Student: The target is an acetyltransferase from Amylolactobacillus: MNITWHIKPFNKLSTMELFGLVRLRIAVFVTEQQITEPELDDQDLESYHVFGTDETGRVVGVARFFFEDSKLLVGRVAVDQSLRHAHIGSRMLIAIEDYVREHNLAETIYLHAQLYIKDFYLSLGYEPIGDIFLEADIKHIMMAKKLN

The starting nanobody, numbered sequentially along its chain, is: QVQLQESGGGLVAAGGSLRLSCAASGNNFRPRRMGWYRQAPGKERELVASIFFAGYEIYADSVKGRFTISRDNAKNTVYLAMASLKPEDTAVYYCAANTRSRGYGDLYSPEGFDYWGQGTQVTVSS

Computed backbone of the complex, before any changes:
């Protein structure tokens, strides 16, 4: 499957790009996961938005990243439900890492991993730091990866 | 020890221009949002403009179209280009920064900023 990866700050998104990435986030976090907390928030305004498009232009993977406590934090990681067998999540994280490295944005990437998918991030070289915490009533752990 | 150092204030005639700058120093300091507030005598401190790391800009209505905020992330420096200055722009201008969101907050409120400069006077003569 051929995926084109895009990484853009909020103010550089077209209306159709914003629509596509929000549609996927709502499908995953609201419709599928039944999270009742607001999906869009003010961090969307400050973020770099990551999205992958298939050959038809459909958004199949999304994430965002921004700075919090002087750390580059990745969040809102989601993959189209029908495509979770195609390694899209790992390809997306690699695209983020390459972008961060190329632009010298940070030496370390941080993320709040939902606890049940911790092994996915371990396989990509992320390591847990700190204690388990709740976000949107779901167990999470902070994980980090130093970029070489 | 984070320090914010403003420069570029002064006296200018109405219709004139000034450019403020503010450099942030400190080990491992990477502010998410930097901006400018101002306070005229007898008034509350008010937002002038702010900018997030990724470039999203916020302006007060009173300065929109006349002032431009920008930042150089490599230098941890924020700039405020002020044009078409009016006597009502006379105030002490403060640089501000934060590294953490404080939850739901008014994007215009100073309550969300933890780091402040000492201020620089801008005086616009009629």
């Amino acid at each position: 499957m051929n995926i084109t990866w895009h990484i853009k700050p909020f103010n550089k998104l077209s209306t159709m790009e914003l629509f596509g990435l929000v549609r996927l986030r709502i499908a995953v976090f609201v419709t599928e996961q039944q999270i009742t907390e607001p999906e869009l928030d003010d961090q969307d305004l400050e973020s770099y938005h990551v999205f992958g498009t298939d050959e038809t232009g459909r958004v199949v993977g999304v994430a965002r990243f921004f700075f919090e406590d002087s750390k580059l934090l990745v969040g809102r990681v989601a993959v189209d439900q029908s495509l979770r067998h195609a390694h899209i999540g790992s390809r997306m994280l690699i695209a983020i890492e390459d972008y961060v490295r190329e632009h010298n944005l940070a030496e370390t990437i941080y993320l709040h991993a939902q606890l049940y998918i911790k092994d996915f991030y371990l396989s990509l070289g992320y390591e847990p730091i700190g204690d388990i915490f709740l976000e949107a009533d779901i167990k999470h752990i902070m994980m980090a990866k130093k970029l070489n | 020890q984070v320090q914010l150092q403003e420069s570029g204030g002064g006296l200018v005639a109405a219709g004139g221009s000034l450019r403020l700058s503010c450099a942030a120093s400190g080990n491992n300091f990477r502010p998410r949002r930097m901006g400018w507030y101002r306070q005229a005598p007898g008034k509350e401190r008010e937002l002038v403009a702010s900018i997030f790391f990724a470039g999203y800009e916020i302006y007060a209505d009173s300065v929109k179209g006349r002032f431009t905020i920008s930042r150089d992330n490599a230098k941890n420096t924020v700039y405020l280009a002020m044009a078409s200055l009016k006597p009502e722009d006379t105030a002490v201008y403060y640089c501000a920064a934060n590294t953490r969101s404080r939850g739901y907050g008014d994007l215009y409120s100073p309550e969300g900023f933890d780091y402040w400069g000492q201020g620089t006077q801008v005086t616009v003569s009629s």

Tutor: Every structure and every effect on binding here is a computed prediction, not a measurement.

Student: True or false: Arg32Lys+Phe53His+Tyr56Arg makes the nanobody a weaker binder.

Tutor: True, it is predicted to be much weaker. In the starting binder, Arg32 forms a salt bridge with target Glu46 and leans on target Phe67. Phe53 lies against the target's Tyr48, Phe67 and Leu105, and Tyr56 against its Phe10 and Leu45. The variant has no reliable pose. Losing hydrophobic contact may matter, but no single mutation can be blamed. The start remains the baseline.

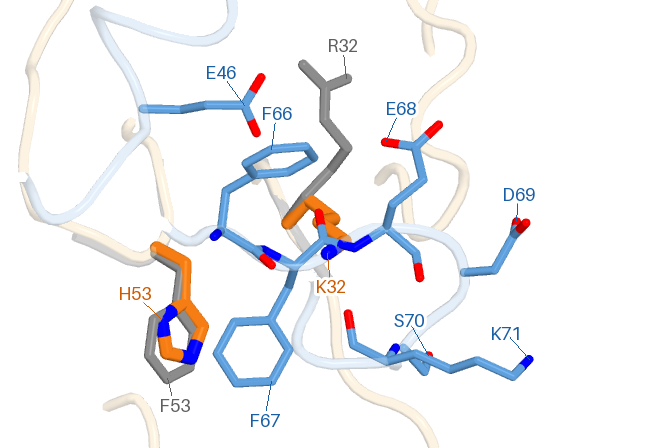
Arg32Lys and Phe53His overlaid on the earlier pose, with old side chains gray, new ones orange, and target residues including Glu46 and Phe67 blue. In every panel, a dashed line is a polar contact in that particular model; the text follows the consensus of the predictions, so the two can differ.

Student: Does Arg32Tyr+Ala54Val+Tyr56Met favour or disfavour binding?

Tutor: It strongly disfavours predicted binding and is dropped. It removes the charge paired with target Glu46, adds bulk where Ala54 meets target Tyr48, and takes away the ring beside target Phe10. No dependable pose emerges to separate these effects.

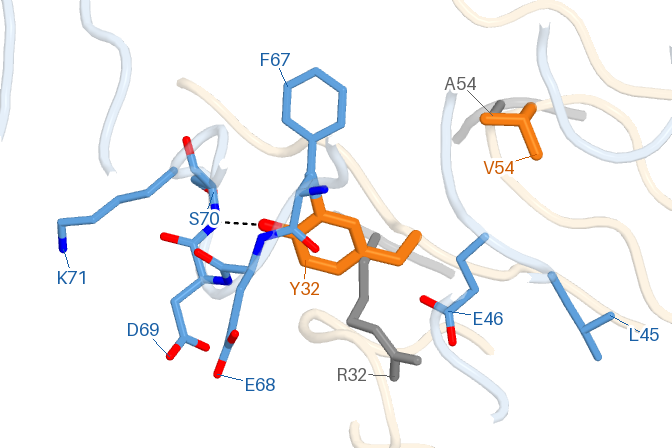
Arg32Tyr and Ala54Val, with target residues including Leu45, Glu46 and Phe67.

Student: Is Arg30Lys favourable or unfavourable?

Tutor: Favourable in the prediction, so it enters the baseline. In CDR1, lysine does what arginine does: it rests on target Phe67 and Ser70, hydrogen-bonds to Ser70 through its backbone, and bonds to the backbone of target Leu105. Elsewhere, binder Thr99 loses its packing against target Asp69. These contacts don't explain the gain.

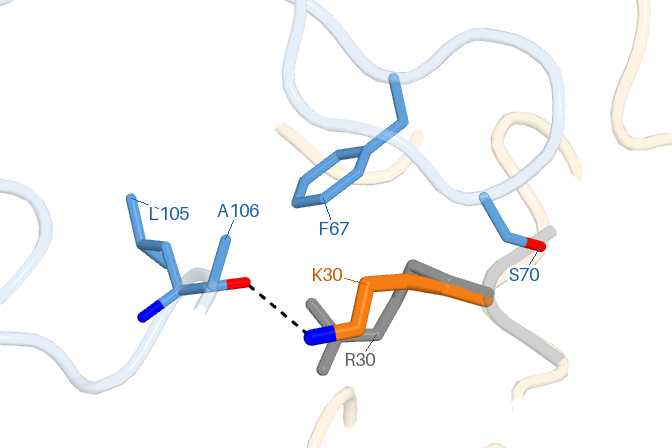
Arg30Lys beside target Phe67, Ser70 and Leu105.

Student: True or false: Gly103Arg weakens binding.

Tutor: False, predicted binding strengthens, and the mutation is kept. This CDR3 glycine has no lasting contact. Arginine forms salt bridges with target Glu37 and Asp41 and a backbone-to-backbone hydrogen bond with target Asp42. Binder Ser101 also gains a bond to target Gln43, and binder Tyr104 settles against target Pro38. Matching this acidic patch seems to outweigh the nearby positive charge of target Arg76.

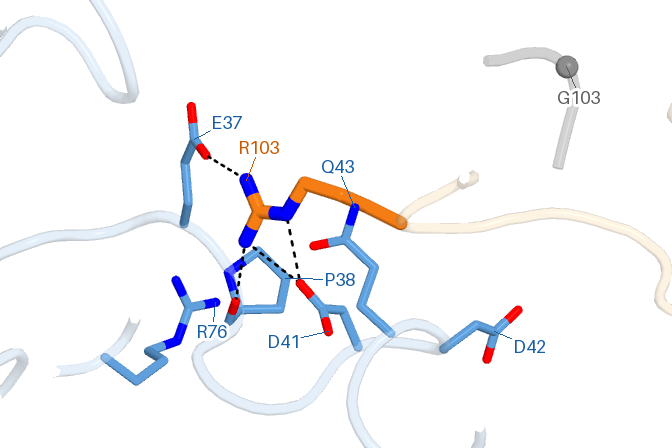
Gly103Arg, with the old binder overlaid on the new pose, near target Glu37, Asp41, Asp42 and Arg76.

Student: Comment on whether Leu107Phe favours or disfavours binding.

Tutor: It is expected to do neither, so leucine stays. Leucine only grazes target Asp42 and Leu45, while the larger ring sits against both. More contact brings no evident benefit here.

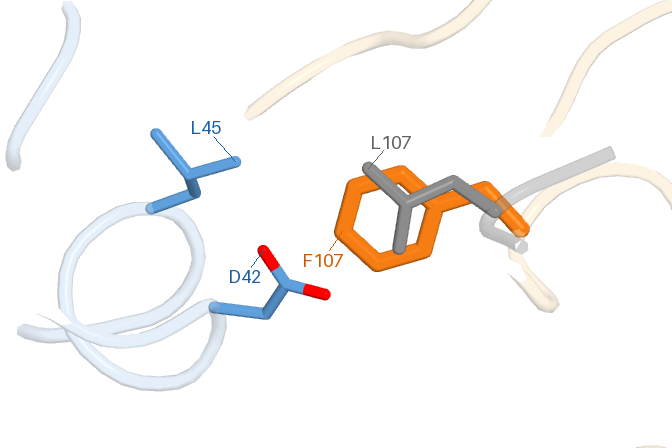
Leu107Phe beside target Asp42 and Leu45.

Student: State whether Tyr56Leu is favourable or unfavourable.

Tutor: Neither; it is modelled as neutral, and tyrosine stays. Leucine still covers target Phe10 and Leu45 and also reaches target Asn11, though binder Arg32 and Thr99 lose their packing against target Phe67 and Asp69, respectively. A hydrophobic side chain without a ring apparently suffices at this CDR2 position.

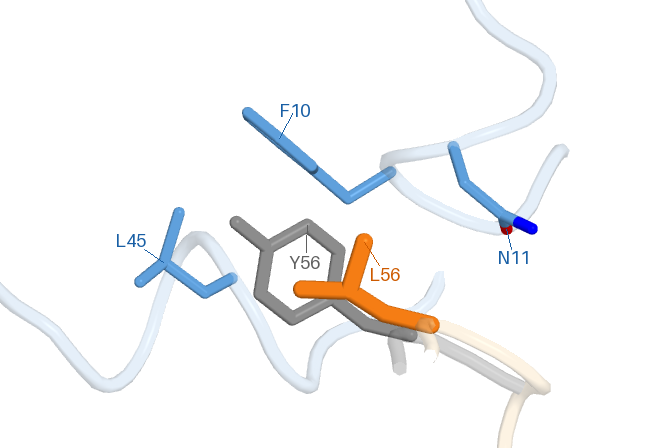
Tyr56Leu with target Phe10, Asn11 and Leu45.

Student: True or false: Arg103Ser makes a weaker binder.

Tutor: True, it is predicted to be weaker, so arginine stays. Serine makes no stable contact, and the neighbouring contacts with target Gln43 and Pro38 vanish along with the salt bridges. This suggests that the long, positive side chain anchors this stretch of CDR3.

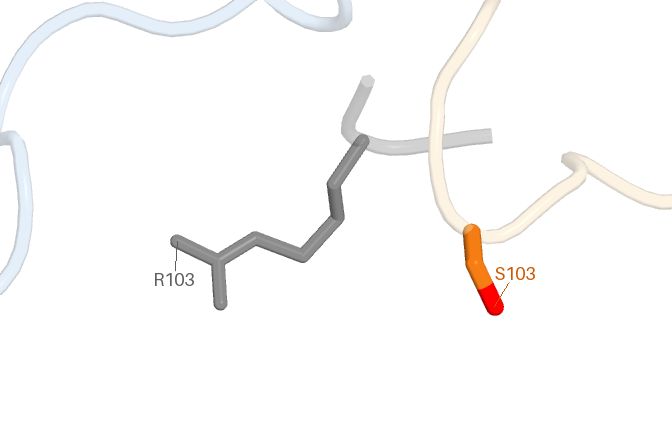
Arg103Ser, with the old binder overlaid on the new pose and no target residue near enough to draw.

Student: Does Phe53Asn favour or disfavour binding?

Tutor: It sharply disfavours computed binding and is discarded. The CDR2 phenylalanine nestles among target Tyr48, Phe67 and Leu105, whereas the asparagine variant cannot be placed with confidence. A small polar amide probably cannot replace the ring on that hydrophobic patch.

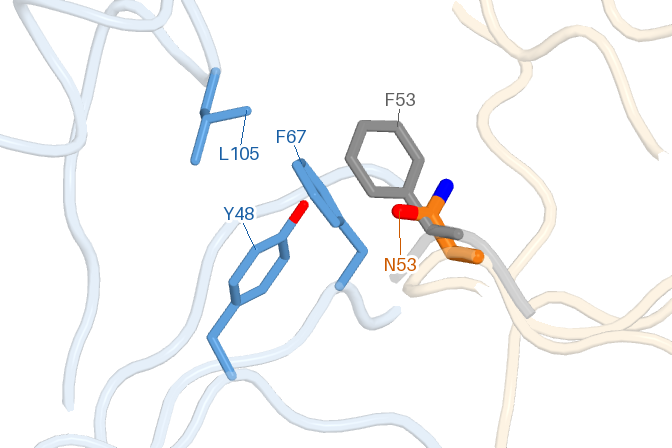
Phe53Asn with target Tyr48, Phe67 and Leu105.

Student: Is Gly55Ala favourable or unfavourable?

Tutor: Very unfavourable in the prediction, so glycine remains. Glycine just brushes target Asn11. Alanine gains a backbone hydrogen bond to it, and binder Arg32 gains a salt bridge with target Glu68, so the contacts don't account for the loss. Perhaps CDR2 needs a backbone shape that glycine adopts more easily.

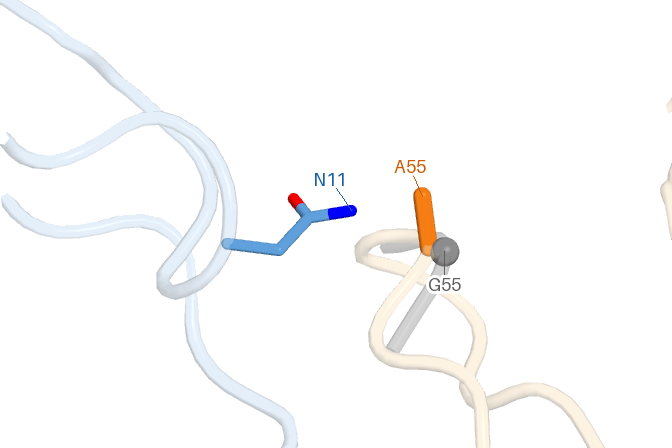
Gly55Ala beside target Asn11.

Student: True or false: Lys30Gln weakens binding.

Tutor: False; predicted binding barely shifts, and lysine stays. Glutamine keeps the contacts with target Phe67 and Ser70 but loses the bond to the backbone of target Leu105. Neither that bond nor the positive charge seems essential.

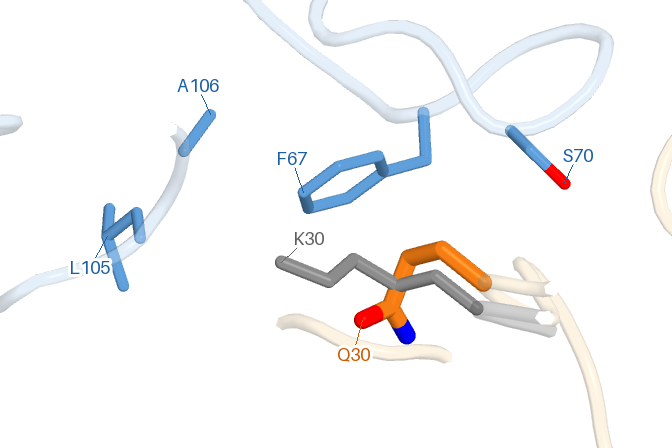
Lys30Gln with target Phe67, Ser70 and Leu105.

Student: Comment on whether Arg32Asn favours or disfavours binding.

Tutor: It favours modelled binding and joins the baseline. This CDR1 residue trades its salt bridge with target Glu46 for a hydrogen bond and still touches target Phe67. Binder Arg100 also loses its salt bridge with target Asp69. A compact neutral donor may fit well enough to outweigh both lost charge pairs.

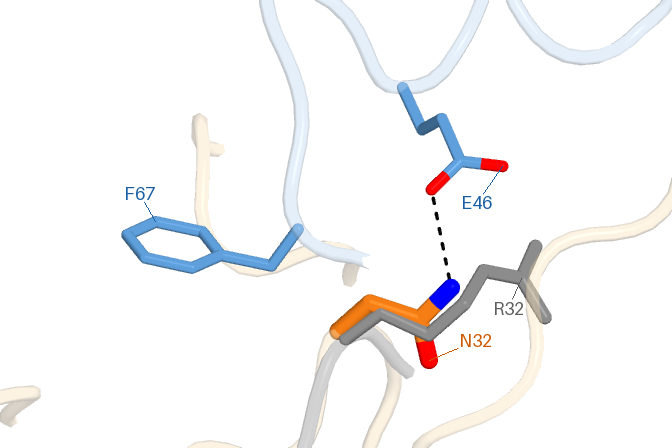
Arg32Asn beside target Glu46 and Phe67.

Student: State whether Thr99Ile is favourable or unfavourable.

Tutor: Neither; it looks neutral in the prediction, and the baseline is unchanged. Isoleucine adds packing against target Asp69, but both residues make the same backbone-to-backbone bond with it, which may be what counts.

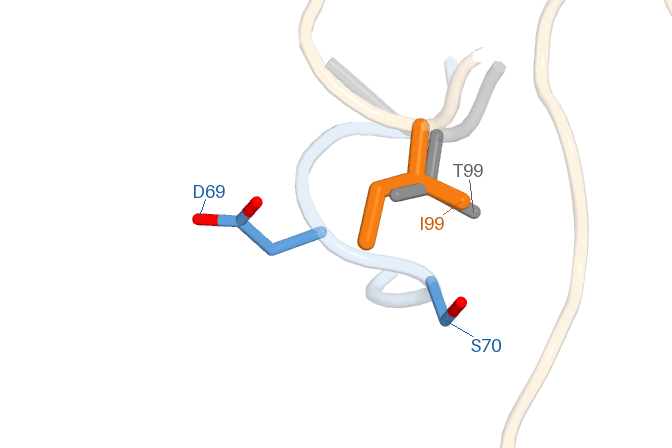
Thr99Ile with target Asp69 and Ser70.

Student: True or false: Asn32Asp makes a weaker binder.

Tutor: True, it is predicted to be far weaker, so asparagine stays. No trustworthy pose remains. Aspartate is about the same size, but it replaces the amide that bonds to target Glu46 with a negative charge, which probably repels that glutamate.

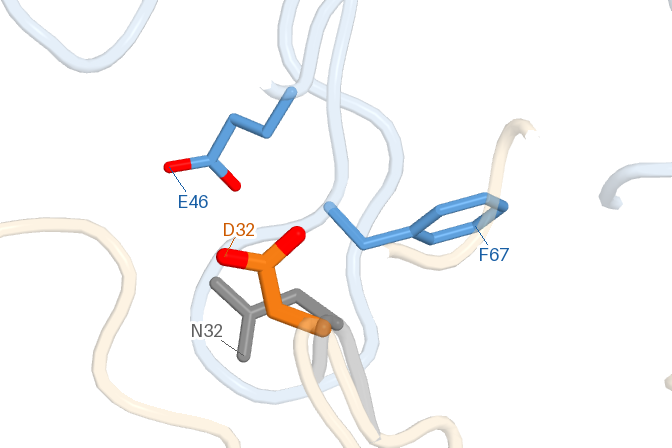
Asn32Asp overlaid on the earlier pose, with target Glu46 and Phe67.

Student: Does Phe52Glu favour or disfavour binding?

Tutor: It heavily disfavours predicted binding and is dropped. The CDR2 ring lies against target Glu46, and the variant finds no convincing pose. Lost packing and repulsion between the glutamates are both plausible causes.

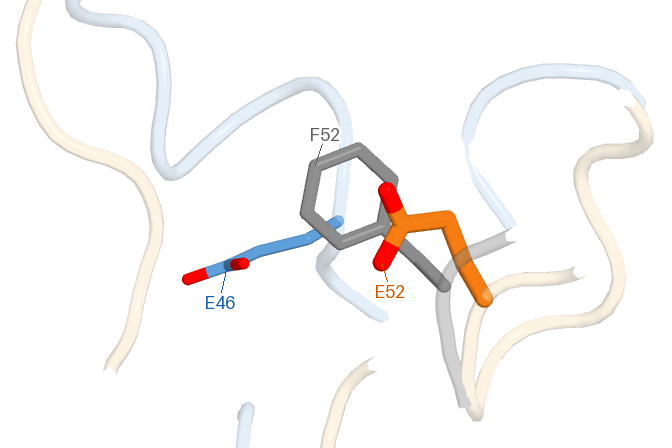
Phe52Glu beside target Glu46.

Student: Is Asn98Ala+Thr99Ile+Gly112Gln favourable or unfavourable?

Tutor: Favourable as computed, and all three CDR3 mutations are kept. Positions 98 and 112 have no persistent target contact before or after. Ile99 keeps the backbone bond to target Asp69 and adds packing. At target Asp42, binder Leu107 gains contact while binder Gly105 loses a backbone hydrogen bond. Since Thr99Ile alone looks neutral, the gain seems to need at least one of the others, perhaps through loop shape, but this step cannot say which.

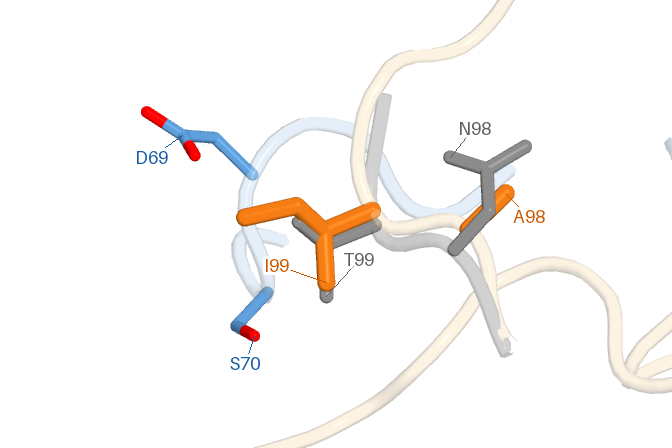
Thr99Ile and Asn98Ala with target Asp69 and Ser70.

Student: True or false: Ile99Pro weakens binding.

Tutor: True, predicted binding falls steeply, so isoleucine stays. Proline retains a backbone bond with target Asp69 but loses the packing. Binder Ser101 loses its backbone bond to target Glu68, although binder Asn32 gains a bond to the backbone of target Phe67. Threonine manages without that packing, so proline's rigid ring distorting CDR3 is the likelier cause.

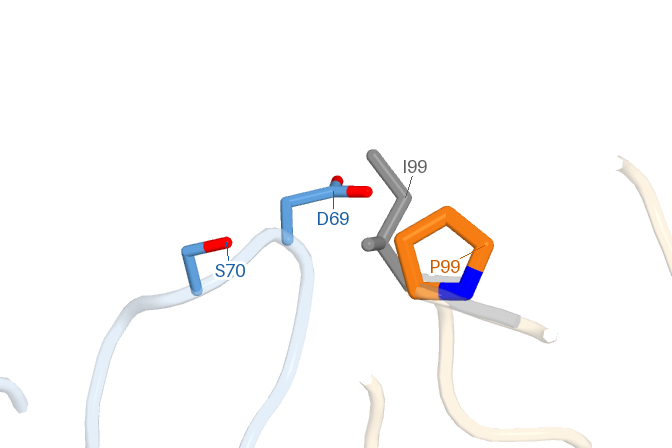
Ile99Pro beside target Asp69 and Ser70.

Student: Which design is best overall?

Tutor: The one carrying Arg30Lys+Arg32Asn+Asn98Ala+Thr99Ile+Gly103Arg+Gly112Gln, which has a confidently modelled interface and is predicted to bind far better than the start: QVQLQESGGGLVAAGGSLRLSCAASGNNFKPNRMGWYRQAPGKERELVASIFFAGYEIYADSVKGRFTISRDNAKNTVYLAMASLKPEDTAVYYCAAAIRSRRYGDLYSPEQFDYWGQGTQVTVSS

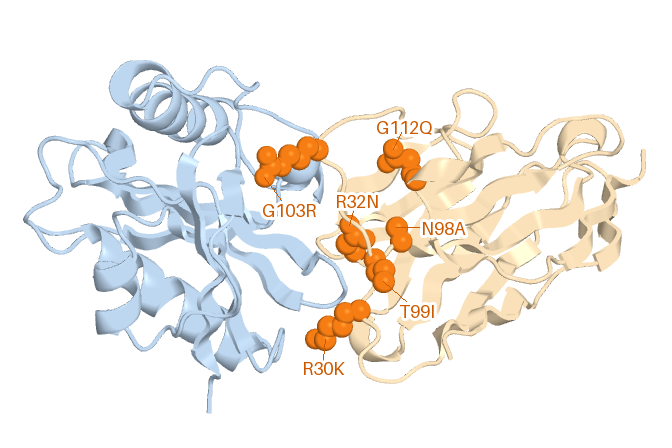
The whole final complex, with the target pale blue, the binder pale orange, and side chains that differ from the start as orange spheres.

Student: What does this target want from a binder?

Tutor: The predictions favour hydrophobic cover from CDR2: Phe53 on the target's Tyr48, Phe67 and Leu105, Phe52 against its Glu46, and tyrosine or leucine at 56 over its Phe10 and Leu45. In CDR1, they favour a neutral amide at 32 bonding to target Glu46, and lysine or glutamine at 30 against target Phe67 and Ser70. In CDR3, they favour arginine at 103 reaching the target's acidic residues, Glu37 and Glu135 in the final design. They also favour Ala98, Ile99 and Gln112 as a set, with the backbone at 99 and 101 bonded to target Asp69 and Glu68.

They argue against acidic side chains at 32 or 52, a small polar residue at 53, proline at 99, and even the added methyl of alanine at 55.